Interviewer: The target is a hemerythrin-like domain-containing protein: MGNISNLKRQHIEIRELVNFISNLINKNNIENDASEIAKNINILSGKVKIHLDSEDKFLYPGLLKEGNEKIKNIASTYINEMGNIALVFNDYKNRFNTKTKILSDIDGFKKETYEVFKVLLNRLEKEDKELYPLILV

The starting minibinder is: INKAYKKALYAYYKHRAGKLIINGASEEEIQALYKEAEKADPKIGKKVEKKAEAFRKKPRAAQ

Structure prediction before any mutation:
């Protein structure tokens, strides 16, 4: 039970940081804000990594060991989708985690950020509404 | 009954292997994961290693 509370807390932290970065971008002052944006992308990357590791450590082993057939099938679906999200996010972070990289392609940065953040937030919502309720304490 | 378990086990270890690879984990760490998967189920462990090694050879995006 405490592990689910920690996972949900991590969701809140990630959402807050996503919103903060999105607001910086929406100000349309990227040439002046790029250093702060890159700093926060690196912080977000660390939080996403910790969160995925927390799920691998504290969520999925229990579902695999003790979940019924339906739960195990749901878990495998979520795990397969997570692998893609981790790859996409890691590529995004490496492309845009410095001021220089952001400024080298501002339009691409904006487009990729929108797409990657949408995928990430969509996943967190699915976890909150569909996956996490399957865990009994 | 055990089909759902094996499907989930494969997905789990494949995902963990992919994470290690994109995060630049050492060869020792990756090999330890393959052995953990093989201990859990030998056929699944072999599938994971085969899939993960193919992934390592192909895309720079995997790193």
């Amino acid at each position: 039970m405490g592990n689910i509370s920690n996972l949900k807390r991590q969701h809140i932290e990630i959402r807050e940081l996503v919103n903060f970065i999105s607001n910086l971008i929406n100000k349309n002052n990227i040439e002046n804000d790029a250093s702060e944006i890159a700093k926060n992308i690196n912080i977000l990357s660390g939080k996403v990594k910790i969160h995925l590791d927390s799920e691998d450590k504290f969520l999925y082993p229990g579902l695999l060991k003790e979940g019924n057939e339906k739960i195990k099938n749901i878990a495998s679906t979520y795990i397969n989708e997570m692998g893609n999200i981790a790859l996409v996010f890691n590529d995004y972070k490496n492309r845009f985690n410095t001021k220089t990289k952001i400024l080298s392609d501002i339009d691409g940065f904006k487009k990729e950020t929108y797409e990657v953040f949408k995928v990430l937030l969509n996943r967190l919502e699915k976890e909150d509404k569909e996956l996490y309720p399957l865990i009994l304490v | 009954i055990n089909k759902a378990y094996k499907k989930a086990l494969y997905a789990y270890y494949k995902h963990r292997a992919g994470k290690l690879i994109i995060n630049g984990a050492s060869e020792e760490e990756i090999q330890a994961l393959y052995k953990e998967a093989e201990k859990a189920d030998p056929k699944i462990g072999k599938k994971v290693e085969k899939k993960a090694e193919a992934f390592r050879k192909k895309p720079r995006a995997a790193q």

All structures and outcomes here are computed predictions, plausible but not verified by measurement.

The first trial changes binder lysine 14 to asparagine in helix 1 and glutamine 63 to methionine at the tail. The start has no reliable pose to show what either touches. What happens to the bound state?

Designer: It is predicted to be essentially unaltered. The binder's placement stays uncertain, and neither edit is kept.

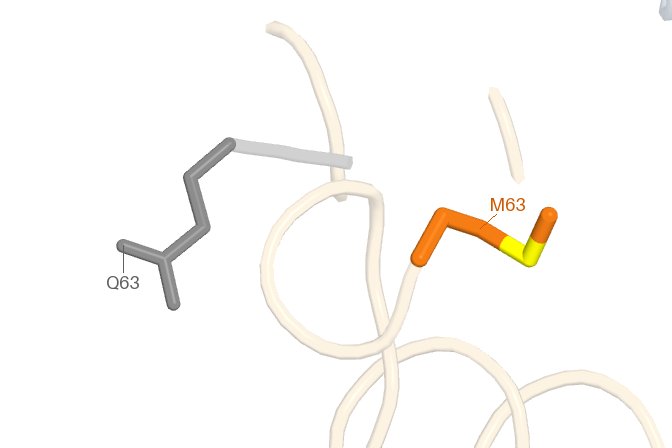
Glutamine 63 to methionine, with the old binder laid onto the new pose, the old side chain gray and the new orange; target residues, blue in close-ups, are too distant to appear. Only one of the repeated predictions is pictured each time, with dashes for its possible hydrogen bonds; only those that persist from model to model count as bonds in the text.

Interviewer: How do binder alanine 4 to leucine and tyrosine 12 to alanine, both in helix 1, affect complex formation?

Designer: It is predicted to be disfavoured, so both are dropped. No dependable contacts explain this, and neither edit can be blamed alone.

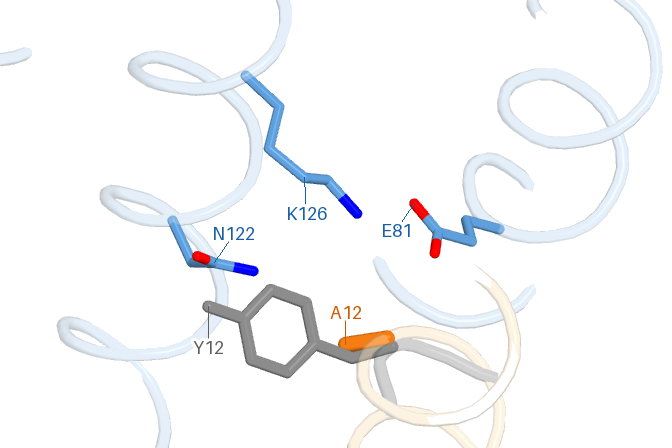
Tyrosine 12 to alanine, with the old binder laid onto the new pose, beside target Glu81, Asn122 and Lys126.

Interviewer: Does binder tyrosine 12 to histidine, alone, improve binding?

Designer: No, predicted binding is worse. The pose remains unresolved, but a smaller, more polar ring may suit this position less well.

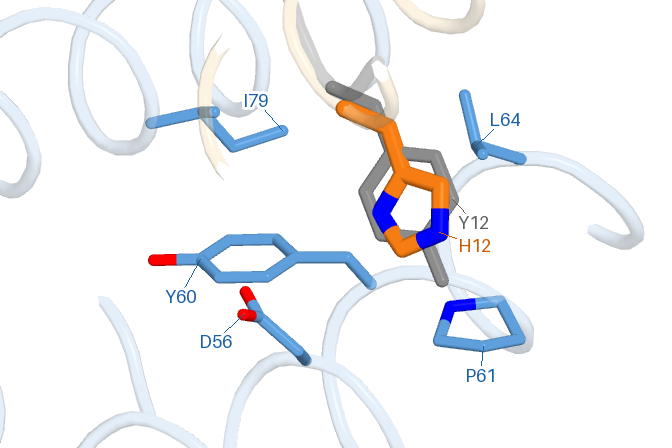
Tyrosine 12 to histidine, with target Asp56, Tyr60, Pro61, Leu64 and Ile79.

Interviewer: What does binder asparagine 23 to leucine, further along helix 1, do to the bound state?

Designer: Its modelled stability is about the same, still without a trustworthy pose. The start remains the running best.

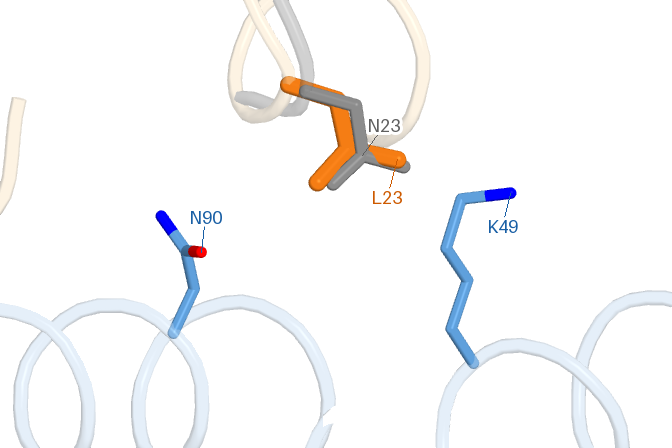
Asparagine 23 to leucine, with target Lys49 and Asn90.

Interviewer: What is the prediction for binder isoleucine 1 to serine, in the N-terminal loop, whose contacts are also unknown?

Designer: Complex formation is predicted to be strongly favoured, and this becomes the running best. The binder now has a confident placement, with its Ser1 grazing target Glu69. So faint a contact hardly explains the gain. Serine may help cap the start of helix 1, or losing an exposed hydrophobic group may be what matters.

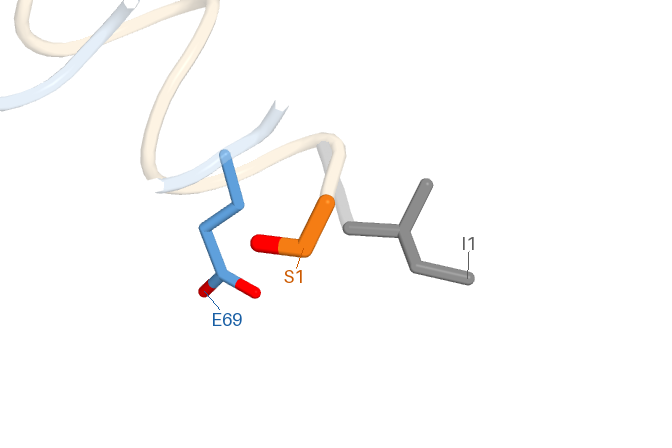
Isoleucine 1 to serine, with target Glu69.

Interviewer: With Ser1 carried forward, binder Ala4 rests against target Glu69. How would you characterise alanine 4 to asparagine?

Designer: The modelled bound state is greatly destabilised, and the pose becomes uncertain again. Helix 1 probably lies too close to the target here for a larger, polar side chain.

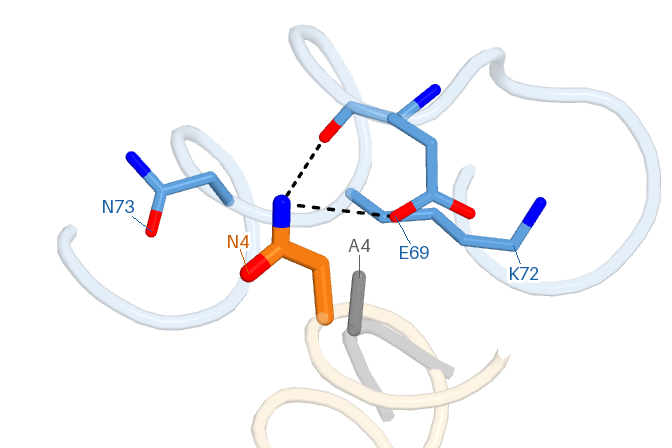
Alanine 4 to asparagine, with target Glu69, Lys72 and Asn73.

Interviewer: Binder Leu9 brushes target Leu64, while binder Ala61, in helix 3, makes no lasting contact. Do leucine 9 to tyrosine and alanine 61 to serine improve binding?

Designer: No, together they weaken predicted binding. Binder Tyr9 packs against target Leu64, and binder Ala11 gains packing against target Ser76. These added contacts don't explain the decline, and either edit could be responsible.

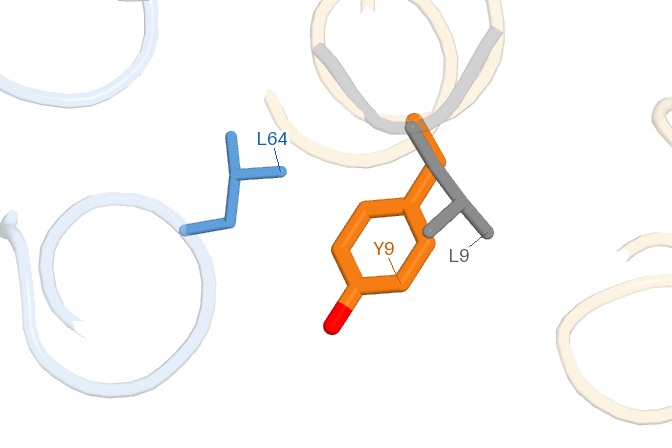
Leucine 9 to tyrosine, with target Leu64.

Interviewer: Binder Ala8, in helix 1, sits against target Leu64, and its backbone hydrogen-bonds to target Ser76. How does alanine 8 to tyrosine affect complex formation?

Designer: It is predicted to be strongly disfavoured, with no reliable pose left. Alanine's methyl group likely lets the helix come close enough for that backbone bond, whereas a bulky ring would push the surfaces apart.

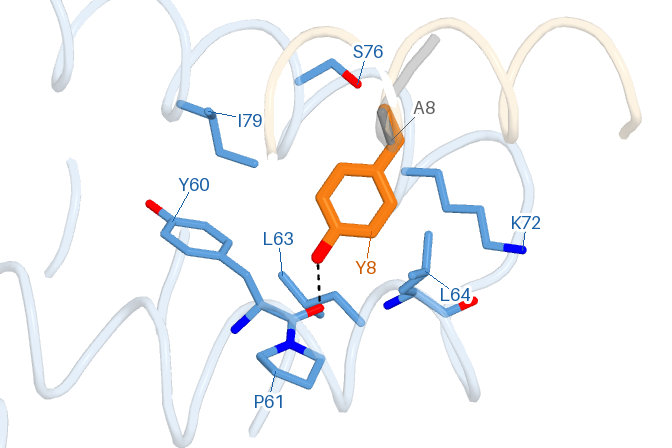
Alanine 8 to tyrosine, with target residues including Tyr60, Leu64, Lys72 and Ser76.

Interviewer: Binder Tyr12 lies against target Asp56, Tyr60, Pro61 and Leu64, and hydrogen-bonds to the backbone of Asp56. Does tyrosine 12 to phenylalanine improve binding?

Designer: No, it's predicted to be roughly neutral, so tyrosine stays. Phenylalanine loses the hydrogen bond, keeps the packing and also reaches target Ile79. Given histidine's poorer result on the starting design, a large hydrophobic ring seems more important than the hydroxyl.

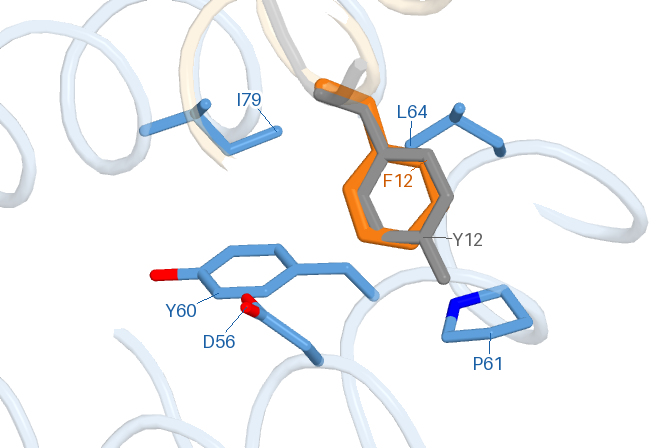
Tyrosine 12 to phenylalanine, with target Asp56, Tyr60, Pro61, Leu64 and Ile79.

Interviewer: Binder Lys19, in helix 1, leans on target Leu52 and forms salt bridges with target Asp53 and Asp56. What does lysine 19 to tyrosine do to the bound state?

Designer: It is sharply destabilised in the prediction, and the binder can no longer be placed confidently. Lysine appears well matched here, offering a hydrocarbon stem to the leucine and a positive tip to the aspartates. Tyrosine cannot supply that charge.

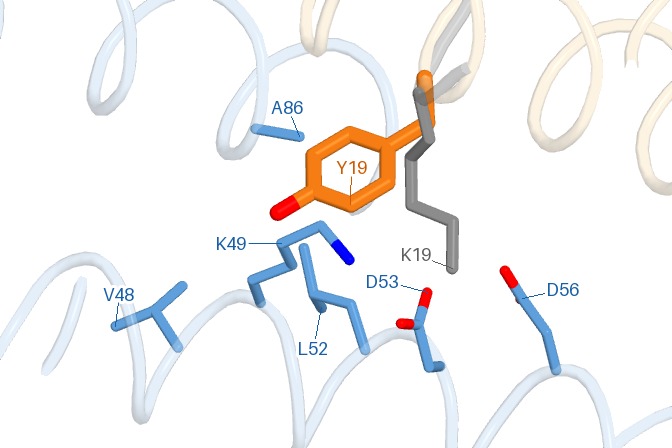
Lysine 19 to tyrosine, with target residues including Leu52, Asp53 and Asp56.

Interviewer: Binder Pro59, in helix 3, has no consistent target contact. What do you expect from proline 59 to arginine?

Designer: Complex formation is predicted to be favoured, so Arg59 joins Ser1 in the running best. It lightly touches target Leu87, Asn90 and Asp91. Its long, positive side chain may be drawn to the aspartate, and removing proline may also steady the helix.

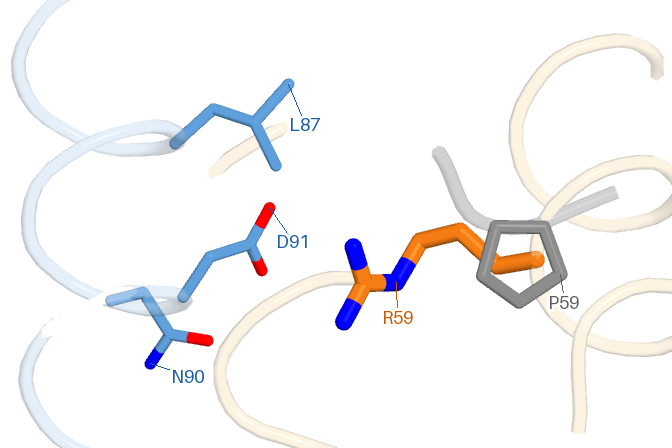
Proline 59 to arginine, with target Leu87, Asn90 and Asp91.

Interviewer: Binder Ser1 only just reaches target Glu69. Does serine 1 to aspartate improve binding?

Designer: No, computed binding is about the same, and serine stays. Aspartate holds no target contact, so touching Glu69 seems dispensable. Serine and aspartate are both polar and good at capping helices, which could explain why either serves where isoleucine fares poorly.

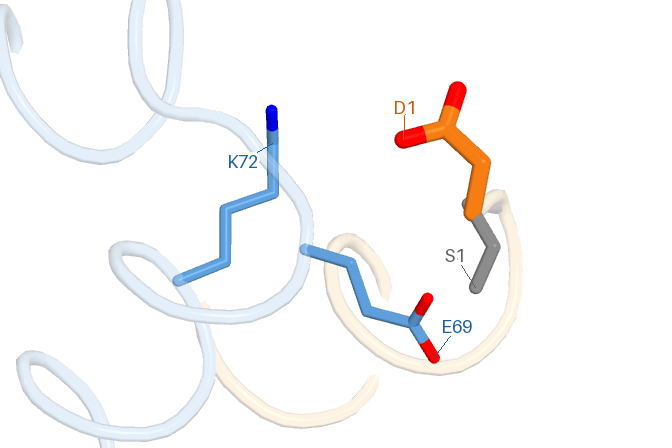
Serine 1 to aspartate, with target Glu69 and Lys72.

Interviewer: Binder Lys7, in helix 1, packs against target Ser76. How does lysine 7 to tyrosine affect the bound state?

Designer: It is predicted to be destabilised. Tyrosine keeps that packing and adds a hydrogen bond to target Asn80, but the backbone bond between binder Ala8 and target Ser76 disappears. The ring may nudge the helix out of its close fit.

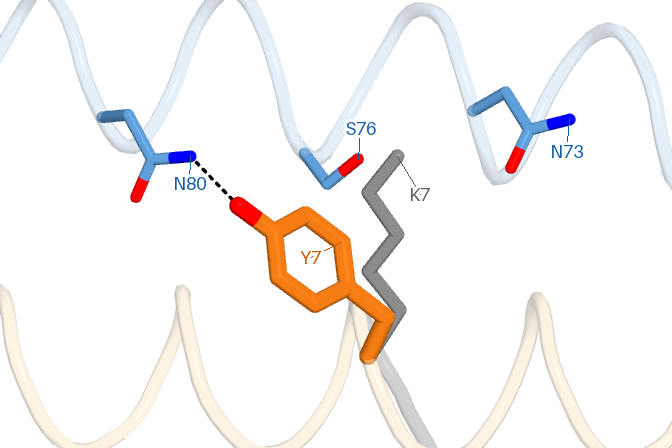
Lysine 7 to tyrosine, with target Asn73, Ser76 and Asn80.

Interviewer: Binder Phe55, in helix 3, rests on target Leu87. What does phenylalanine 55 to valine mean for complex formation?

Designer: It is predicted to be disfavoured. Valine makes no stable target contact, and target Ser76 loses both its packing with binder Lys7 and its bond to the backbone of binder Ala8. Phenylalanine's reach may brace the whole binder, helping to keep helix 1 seated.

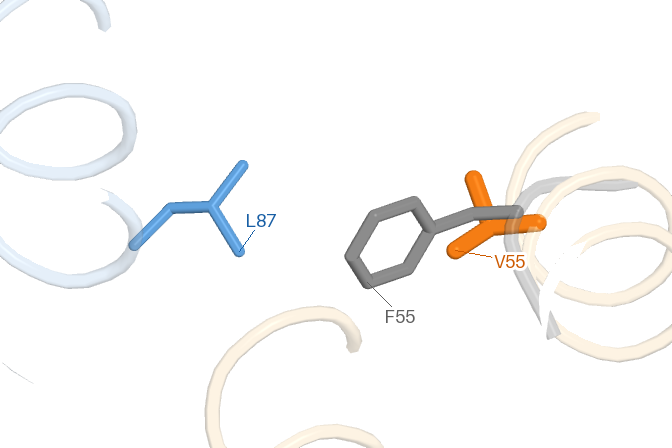
Phenylalanine 55 to valine, with target Leu87.

Interviewer: In helix 1, binder Ala11 sits against target Ile79, and binder Lys14 skims target Asn80. Do alanine 11 to isoleucine and lysine 14 to arginine improve binding?

Designer: No, they make predicted binding far worse. Binder Ile11 packs against target Ser76, Ile79 and Asn80, binder Arg14 hydrogen-bonds to that Asn80, and binder Tyr12 reaches target Ile79. Yet binder Lys7 and Ala8 again lose their hold on target Ser76. Extra bulk may lever the helix away, though the edits' effects cannot be separated.

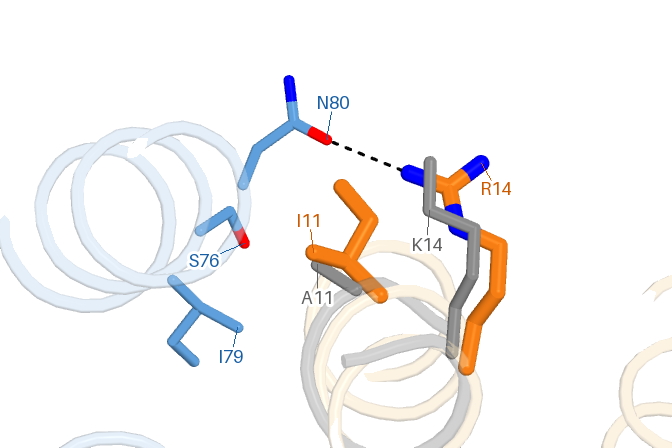
Alanine 11 to isoleucine and lysine 14 to arginine, with target Ser76, Ile79 and Asn80.

Interviewer: Binder His15, in helix 1, hydrogen-bonds to target Asp56 and lies against target Ile79 and Met82. Binder Lys47, in helix 3, has no persistent contact. What do histidine 15 to tyrosine and lysine 47 to glutamate do to the bound state?

Designer: It is predicted to be stabilised, and both edits enter the running best. Binder Tyr15 gives up the hydrogen bond but covers target Ile79, Met82 and Gly83, while binder Leu9 settles onto target Leu64. Binder Glu47 still makes no regular contact. The larger ring may fit this nonpolar patch better, but an indirect effect of the charge reversal cannot be excluded.

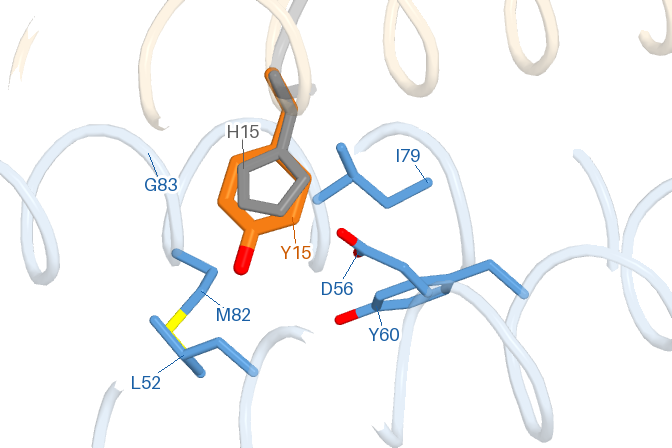
Histidine 15 to tyrosine, with target residues including Asp56, Ile79, Met82 and Gly83.

Interviewer: Which design ranks best overall?

Designer: The one carrying Ser1, Tyr15, Glu47 and Arg59. It has a confidently modelled interface and is predicted to bind far better than the start: SNKAYKKALYAYYKYRAGKLIINGASEEEIQALYKEAEKADPKIGKEVEKKAEAFRKKRRAAQ

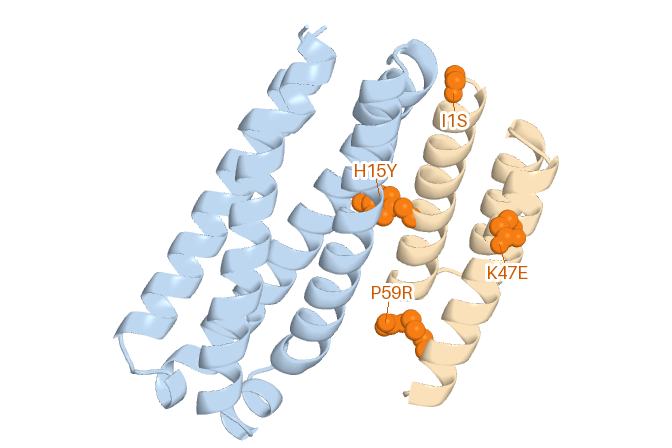
The whole final complex, with the target pale blue, the binder pale orange and side chains that differ from the start as orange spheres.

Interviewer: What does this target want from a binder?

Designer: The predictions favour a closely seated helix 1. Small residues suit binder positions 4 and 8, and possibly 11, along target Leu64, Glu69, Lys72, Ser76 and Ile79. Position 12 suits tyrosine or phenylalanine against target Tyr60 and Leu64, and position 15 probably suits tyrosine over target Ile79, Met82 and Gly83. Lysine at 19 complements target Asp53 and Asp56.

Helix 3 adds support, with binder Phe55 reaching target Leu87 in an earlier variant and binder Arg59 forming a salt bridge with target Asp91 in the final one. A small polar residue is favoured at the binder's N-terminus.

The predictions argue against crowding the small positions, removing the charge at 19 or shrinking the side chains at 12 and 55. They also disfavour new contacts that come at the cost of the backbone bond between binder Ala8 and target Ser76.